# Reading an antibody interface with a (2Fe-2S) ferredoxin domain

The starting design is an antibody Fv that finds no clearly defined position on its target, a (2Fe-2S) ferredoxin domain-containing protein from Comamonadaceae. Every structure and outcome here is computed, and none is measured.

Target sequence: MKLETFKFKRIVVVCADCEDRSDGPRHLSSKSATKELRRLSADSPVRARVTRTRCLGLCPHKALAAVALGESLPAMSAEMDDEADLRVLARYAFGPDGVKR

Starting design: VH: QVQLVQSGAEVKKPGASVKVSCKAFGYTFTDYFIHWVRQAPGQGLEWVGWIGPSSGNANYAQKFQGRVTMTRDTSISTAYMELSRLRSDDTAVYYCAREEGVSAFLSIWGQGTMVTVSS VL: DIQMTQSPSSVSASVGDRVTIACRASESSFTYLNWYQQRPGKAPQLLIYANSYLQSGVPSRFSGSGSGTDFTLTINSLQPEDFATYYCQQFVYKTSTFGGGTKLEIK

Computed backbone of the complex, before any changes:
Amino acid sequence: MKLETFKFKRIVVVCADCEDRSDGPRHLSSKSATKELRRLSADSPVRARVTRTRCLGLCPHKALAAVALGESLPAMSAEMDDEADLRVLARYAFGPDGVKR
Amino acid sequence: QVQLVQSGAEVKKPGASVKVSCKAFGYTFTDYFIHWVRQAPGQGLEWVGWIGPSSGNANYAQKFQGRVTMTRDTSISTAYMELSRLRSDDTAVYYCAREEGVSAFLSIWGQGTMVTVSS
Amino acid sequence: DIQMTQSPSSVSASVGDRVTIACRASESSFTYLNWYQQRPGKAPQLLIYANSYLQSGVPSRFSGSGSGTDFTLTINSLQPEDFATYYCQQFVYKTSTFGGGTKLEIK
């Protein structure tokens, strides 16, 4: 097996199963959230991939789960209620490499 | 073409309310947040708040909490900003602007609405 | 709350000059900085987004740089139409903040 450099510096993974729960999100769907995150990533200086996945093991109450991770980006989970929370996640995931210690 | 068209100038007395409209053309209104930004004569830009047209949720600068209400009517692609208990230092041009991109840049601006508050 | 401090508040320059405008945030954030130009009597117009990217139609004599708390807008070879007021803006979490502005005047 040959390891190769991956071309995306950031990945956001959106839970596909959260909206199927009785206590799932009320203001977001997995598909609409993914579409919006892809729109936001298109103008980003950082090359990013947004995808959907089966359960992330987070199961947030009345919220949509997602994870952001990447090169020089601490992996973070998010529990999103509405489109404003999507924008917070997008700014973290697609923002500059500027996490200072 | 993509544009935002605002309602006409308003003259109000102290203590009154004003409601400014911002009609969107040429794009899917519910896909983009609308911001309100004001500018007093000879002064800088001051952010008032935003509204998410899909959900109707809004967020306001702390200075305006309790006096400003942002709403929208998706059937006519129009956003509104209402400012109550007006005082003379609310005299300004009020702009609406469309948010884009990850940096939340304001690429499309309305022409502005002059609100004058005088006794 | 992020405060944005622009300097200088005004600058006097001649056509052909190079001008640098600074914007400083009170604390570092995970977000980008945007720059706007406003000509008298007009709505602001986006110049630069995400620190350094030129908006479509903006001349290449404009450039942006910086990260963290310190950002600059540079205008190489000033033209008559560049005499205007310039604002930086940052969007952190759910709120936006503009700098106080820099007025660029003809000398």
């Amino acid at each position: 097996m040959k390891l190769e450099t991956f071309k995306f510096k950031r990945i956001v993974v959106v839970c596909a199963d959260c909206e199927d729960r009785s206590d799932g999100p009320r203001h977001l769907s997995s598909k609409s959230a993914t579409k919006e995150l892809r729109r936001l990533s298109a103008d980003s200086p950082v090359r990013a991939r947004v995808t959907r996945t089966r359960c992330l093991g987070l199961c947030p109450h009345k919220a949509l789960a997602a994870v952001a991770l990447g090169e020089s980006l601490p992996a973070m989970s998010a529990e999103m209620d509405d489109e404003a929370d999507l924008r917070v996640l997008a700014r973290y995931a697609f923002g500059p490499d500027g996490v200072k210690r | 073409q993509v544009q935002l068209v605002q309602s006409g100038a308003e003259v109000k007395k102290p203590g009154a309310s004003v409601k400014v409209s911002c009609k969107a053309f040429g794009y899917t209104f519910t896909d983009y947040f609308i911001h309100w930004v004001r500018q007093a004569p000879g002064q800088g830009l001051e952010w008032v708040g935003w509204i998410g047209p899909s959900s109707g949720n809004a967020n306001y600068a702390q200075k305006f909490q309790g006096r400003v209400t942002m709403t929208r009517d998706t059937s006519i692609s129009t956003a509104y900003m209402e400012l109550s208990r007006l005082r003379s230092d609310d005299t300004a041009v009020y702009y609406c602007a469309r948010e884009e991109g990850v940096s939340a840049f304001l690429s499309i601006w309305g022409q502005g609405t002059m609100v004058t508050v005088s006794s | 709350d992020i405060q944005m401090t622009q300097s200088p508040s005004s600058v006097s320059a001649s056509v052909g000059d190079r001008v640098t405008i600074a914007c400083r945030a009170s604390e570092s954030s995970f977000t980008y900085l945007n720059w706007y130009q406003q000509r008298p009597g007009k709505a602001p117009q986006l110049l630069i987004y995400a620190n350094s990217y030129l908006q479509s139609g903006v001349p290449s004599r404009f450039s942006g740089s910086g990260s963290g708390t310190d950002f600059t807008l540079t205008i190489n070879s000033l033209q008559p139409e560049d005499f205007a007021t310039y604002y930086c803006q940052q969007f952190v979490y759910k709120t936006s903040t503009f700098g106080g502005g820099t007025k660029l005047e003809i000398k």

Binder residues are marked heavy or light and numbered sequentially along each chain. Each mutation is made in the working design, meaning the best so far.

## 1. Heavy F33L

Q: True or false: compared with the start, heavy F33L changes predicted binding very little.

A: False; predicted binding improves greatly. The Fv now takes a defined pose, with heavy L33 in CDR-H1 resting against target R87. Leucine may fit along the arginine's hydrocarbon stem where a rigid ring cannot. This becomes the working design.

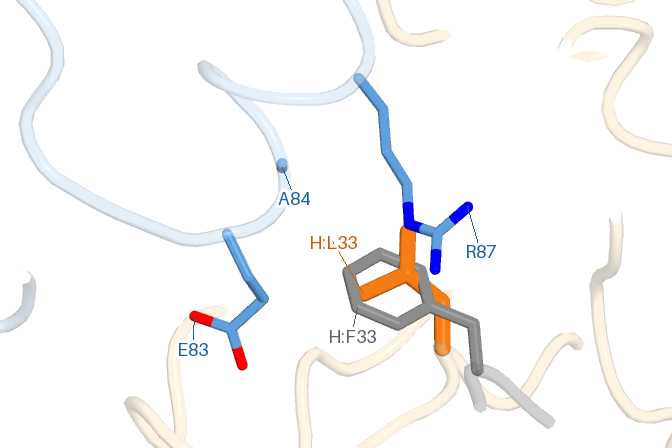
Heavy F33L near target E83, A84 and R87, with the old side chain gray, the new one orange and target residues blue. Each close-up shows one of several predicted models, with close polar atoms joined by dashes; the text follows the consensus of the predictions, so the two can differ.

## 2. Heavy N57Y

Q: Is predicted binding preserved in the heavy N57Y design?

A: No, it is predicted to fall sharply. Heavy N57 in CDR-H2 hydrogen-bonds to target D82, and with tyrosine the pose becomes uncertain. The long aromatic side chain probably cannot reproduce the compact amide's bond. Asparagine stays.

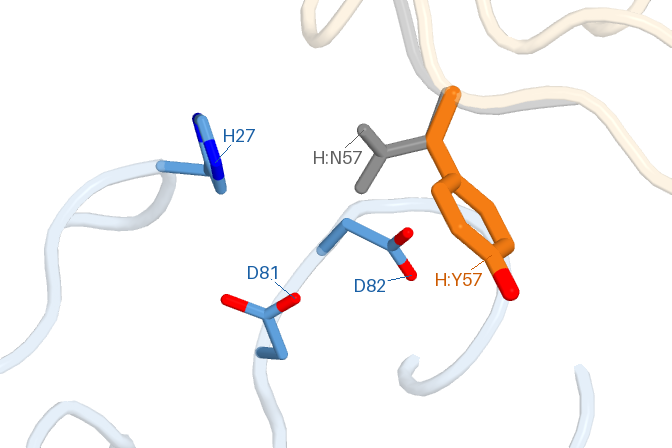
Heavy N57Y laid onto the earlier design's pose, near target H27, D81 and D82.

## 3. Heavy L33Y

Q: Does heavy L33Y show enhanced predicted affinity over the working design?

A: No, modelled affinity is greatly diminished. Leucine's contact with target R87 gives way to an unsettled pose. Tyrosine thus behaves like the original phenylalanine, suggesting that rings are too bulky here. Leucine stays.

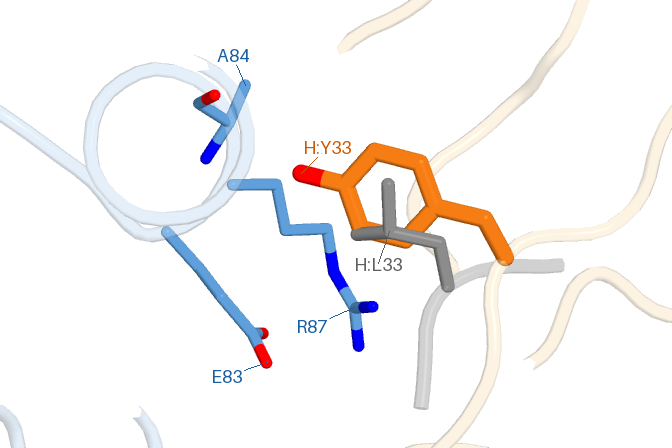
Heavy L33Y near target E83, A84 and R87.

## 4. Heavy F105N

Q: Would heavy F105N be expected to bind better or worse than the working design?

A: Worse, by prediction. Neither residue at this CDR-H3 position contacts the target consistently, so phenylalanine may act by supporting the loop. With asparagine, heavy V102 leaves target S44 and F94, and light F30 leaves target G98, although hydrogen bonds to target D81 and R91 appear. The mutation is dropped.

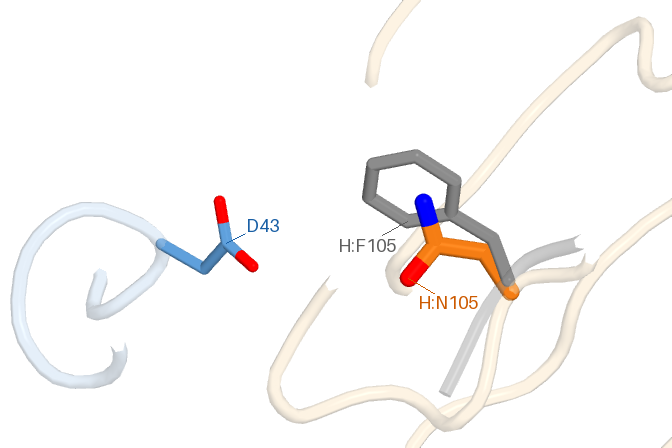
Heavy F105N shown with target D43.

## 5. Heavy L33E

Q: How does heavy L33E affect this binder compared with the working design?

A: It is predicted to underperform by a wide margin. Leucine lies against target R87, whereas glutamate yields no reliable pose. An acid might seem a natural partner for arginine, but nearby target E83 could repel it, and burying a charge is costly. Leucine is kept.

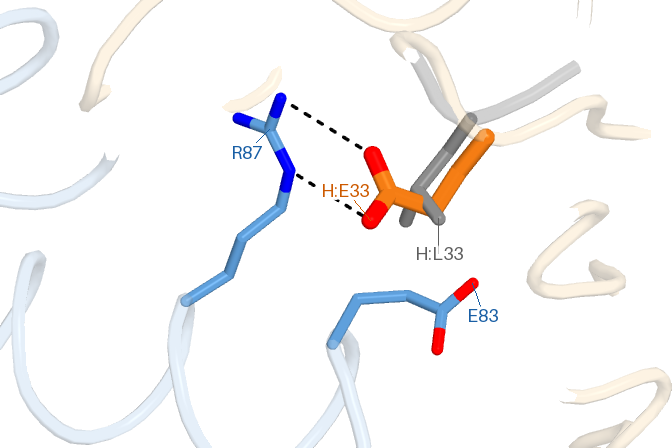
Heavy L33E near target E83 and R87.

## 6. Heavy G52A

Q: Compared with the working design, does heavy G52A improve predicted binding?

A: No, predicted binding declines steeply. Heavy G52 in CDR-H2 only grazes target E83, yet one added methyl group leaves the pose unresolved. There may be no room for a side chain, or the loop may need glycine's backbone freedom. Glycine stays.

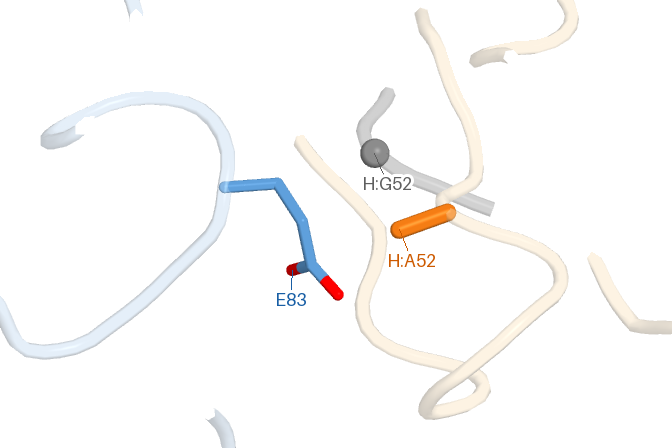
Heavy G52A near target E83.

## 7. Heavy G52N

Q: True or false: heavy G52N changes the working design's predicted binding very little.

A: False; modelled binding deteriorates severely. Asparagine could in principle turn glycine's faint contact with target E83 into a hydrogen bond, but no dependable pose emerges. Polar and nonpolar replacements fare alike, which points to space or backbone shape. Glycine is retained.

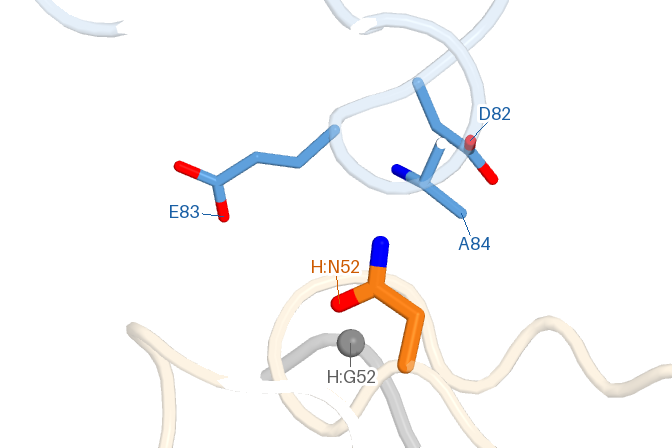
Heavy G52N near target D82, E83 and A84.

## 8. Light Y93S

Q: Is predicted binding preserved in the light Y93S design?

A: No, the prediction is that it weakens. Light Y93 in CDR-L3 leans on target V88 and has a backbone hydrogen bond with target R91. Serine merely brushes both, and light Y32 loses its packing against target F94. Serine is probably too small to cover this surface, so tyrosine stays.

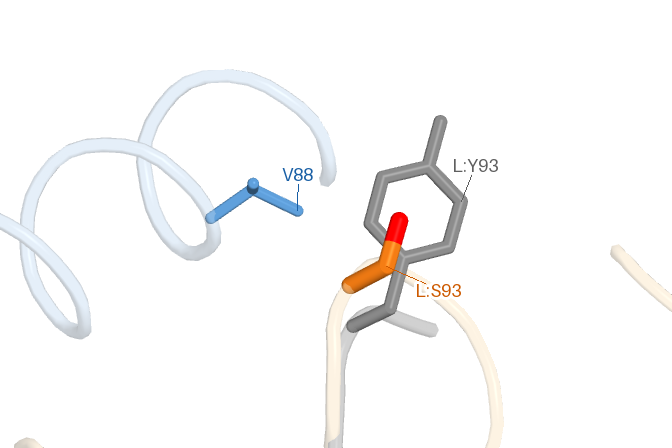
Light Y93S near target V88.

## 9. Light T31S

Q: Does light T31S show enhanced predicted affinity over the working design?

A: Yes, computed affinity is enhanced. In CDR-L1, threonine skims target P96, while serine skims both P96 and R91. Neighboring light F30 shifts from target G98 and V99 to target R91 and Y92. Removing a methyl group may let the loop settle against the target helix. Light T31S joins the working design.

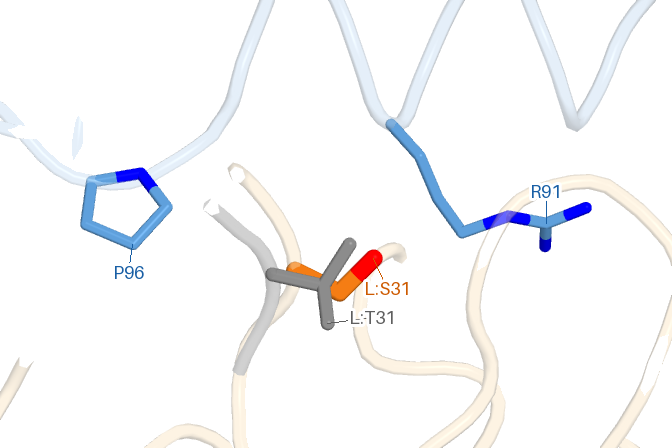
Light T31S near target R91 and P96.

## 10. Light Y93F

Q: Would light Y93F be expected to bind better or worse than the working design?

A: Neither; predicted binding is about the same. Phenylalanine keeps the packing against target V88 and the backbone hydrogen bond with target R91. Read beside the serine result, this suggests that the ring matters and the hydroxyl is dispensable. The working design keeps tyrosine.

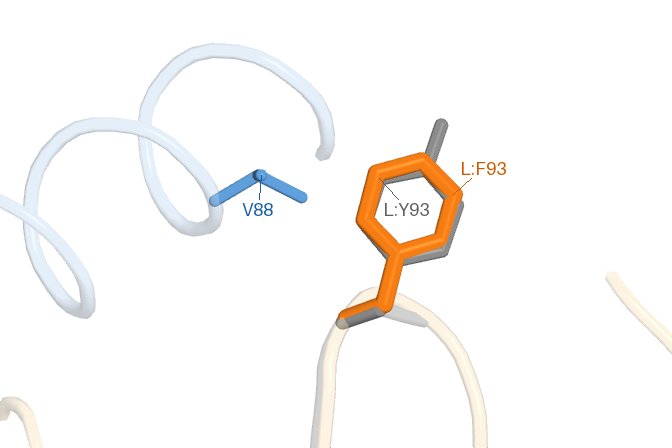
Light Y93F near target V88.

## 11. Heavy S55T

Q: How does heavy S55T compare with the working design?

A: It is expected to fall far short. Heavy S55 in CDR-H2 sits against target H27 and holds target E83 through backbone and side-chain hydrogen bonds. Threonine keeps only the H27 contact, and light Y93 also loses its bond with target R91. The extra methyl probably spoils the hydrogen-bonding geometry. Serine stays.

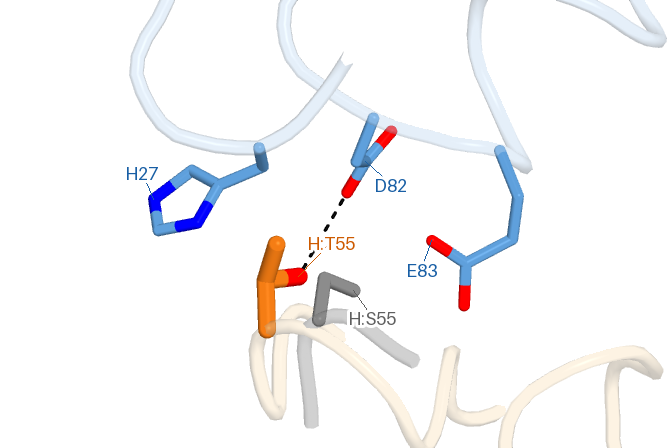
Heavy S55T near target H27, D82 and E83.

## 12. Light F91L

Q: Compared with the working design, does light F91L improve predicted binding?

A: Yes, predicted binding improves. Both side chains at this CDR-L3 position press against target R91, and with leucine the salt bridge from heavy E99 to that arginine disappears. Leucine may be an easier fit, but the contacts do not explain the gain. The mutation is carried forward.

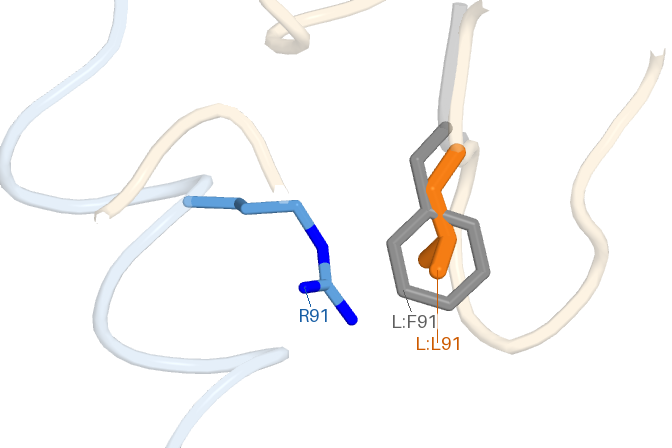
Light F91L near target R91.

## 13. Heavy S55D

Q: True or false: heavy S55D changes the working design's predicted binding very little.

A: False; computed binding deteriorates greatly. Serine's contact with target H27 and its bonds to target E83 are reduced to a bond with the E83 backbone. Heavy S54 also loses its bond to E83, though light K94 gains contact with target A84. The new aspartate lies close to target D82, so charge repulsion probably contributes. Serine is kept.

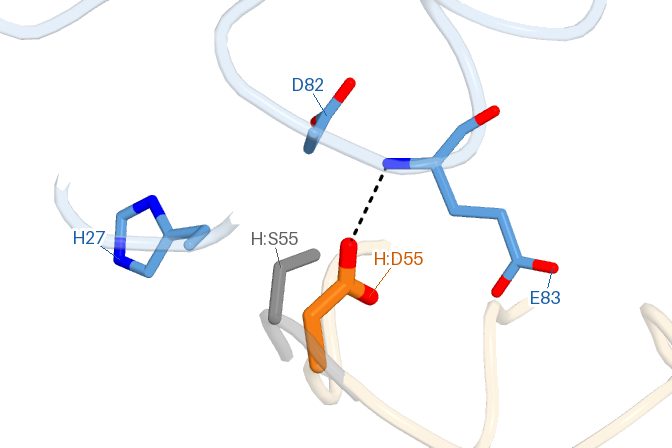
Heavy S55D near target H27, D82 and E83.

## 14. Light Y32H

Q: Is predicted binding preserved in the light Y32H design?

A: No, modelled binding is greatly reduced. Light Y32 in CDR-L1 nestles among target P45, F94, G95 and P96 and hydrogen-bonds to the F94 backbone. Histidine retains only G95 and P96, probably because it is too short to span the patch. Heavy E99 regains its salt bridge with target R91 and heavy L33 reaches target A84, but these do not compensate. Tyrosine stays.

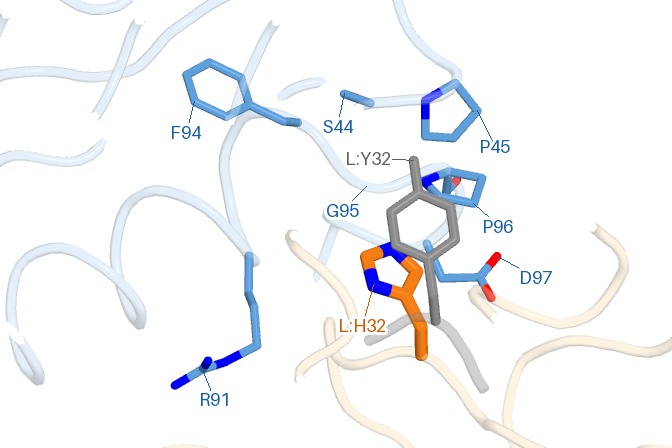
Light Y32H near target P45, F94, G95 and P96.

## 15. Heavy S55F

Q: Does heavy S55F show enhanced predicted affinity over the working design?

A: No, predicted affinity is much diminished. Phenylalanine reaches target L28 as well as H27 but gives up the hydrogen bonds to target E83. Heavy V102 moves from target S44 and F94 toward L40 and D43, and light Y32 loses target P45. Added nonpolar contact apparently cannot replace serine's polar grip. The mutation is dropped.

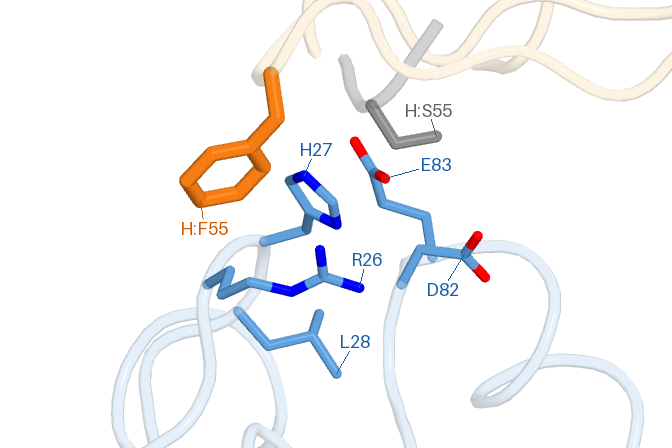
Heavy S55F near target R26, H27, L28, D82 and E83.

## 16. Heavy P53I

Q: Would heavy P53I be expected to bind better or worse than the working design?

A: Neither; predicted binding is comparable. Both residues make only glancing contact with target E83. Heavy D31 loses its backbone hydrogen bond with target R87, and heavy L33 its packing against target E83, at little apparent cost. This CDR-H2 position seems more tolerant than heavy 52 or 55. Proline stays.

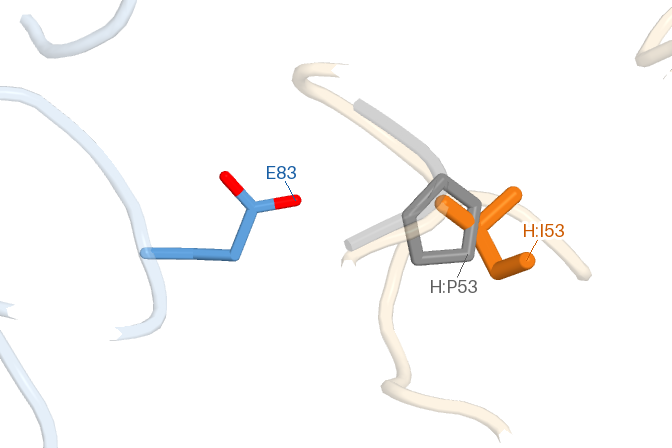
Heavy P53I near target E83.

## What this target wants

The best design combines heavy F33L with light T31S/F91L. It has a well-defined modelled interface and is predicted to bind far better than the start.

Final design: VH: QVQLVQSGAEVKKPGASVKVSCKAFGYTFTDYLIHWVRQAPGQGLEWVGWIGPSSGNANYAQKFQGRVTMTRDTSISTAYMELSRLRSDDTAVYYCAREEGVSAFLSIWGQGTMVTVSS VL: DIQMTQSPSSVSASVGDRVTIACRASESSFSYLNWYQQRPGKAPQLLIYANSYLQSGVPSRFSGSGSGTDFTLTINSLQPEDFATYYCQQLVYKTSTFGGGTKLEIK

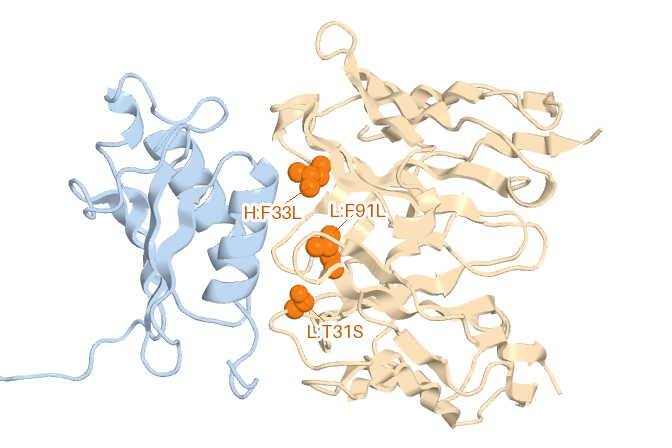
The whole final complex, with the target pale blue, the binder pale orange and side chains that differ from the start as orange spheres.

The predictions favor a binder that follows the target helix from E83 to F94 and grips the loops at either end. At the acidic end, they favor compact, neutral hydrogen-bonding residues: heavy S54 and S55 for target E83, and heavy N57 for target D82, with glycine at heavy 52.

Along the helix, they favor leucine over phenylalanine at heavy 33 and light 91, against target R87 and R91, and an aromatic ring at light 93 over target V88. Salt bridges join heavy E99 to target R87 and light K94 to target D85, while heavy W50 and V102 add packing, though no design varies these four positions.

Around target P45 and F94 to P96, they favor tyrosine at light 32, with a small serine beside it at light 31. Overall, the predictions argue against acids facing target D82 and E83, added bulk at heavy 52, 55 or 57, and trading heavy F105 for a small polar residue merely because it lacks steady target contact.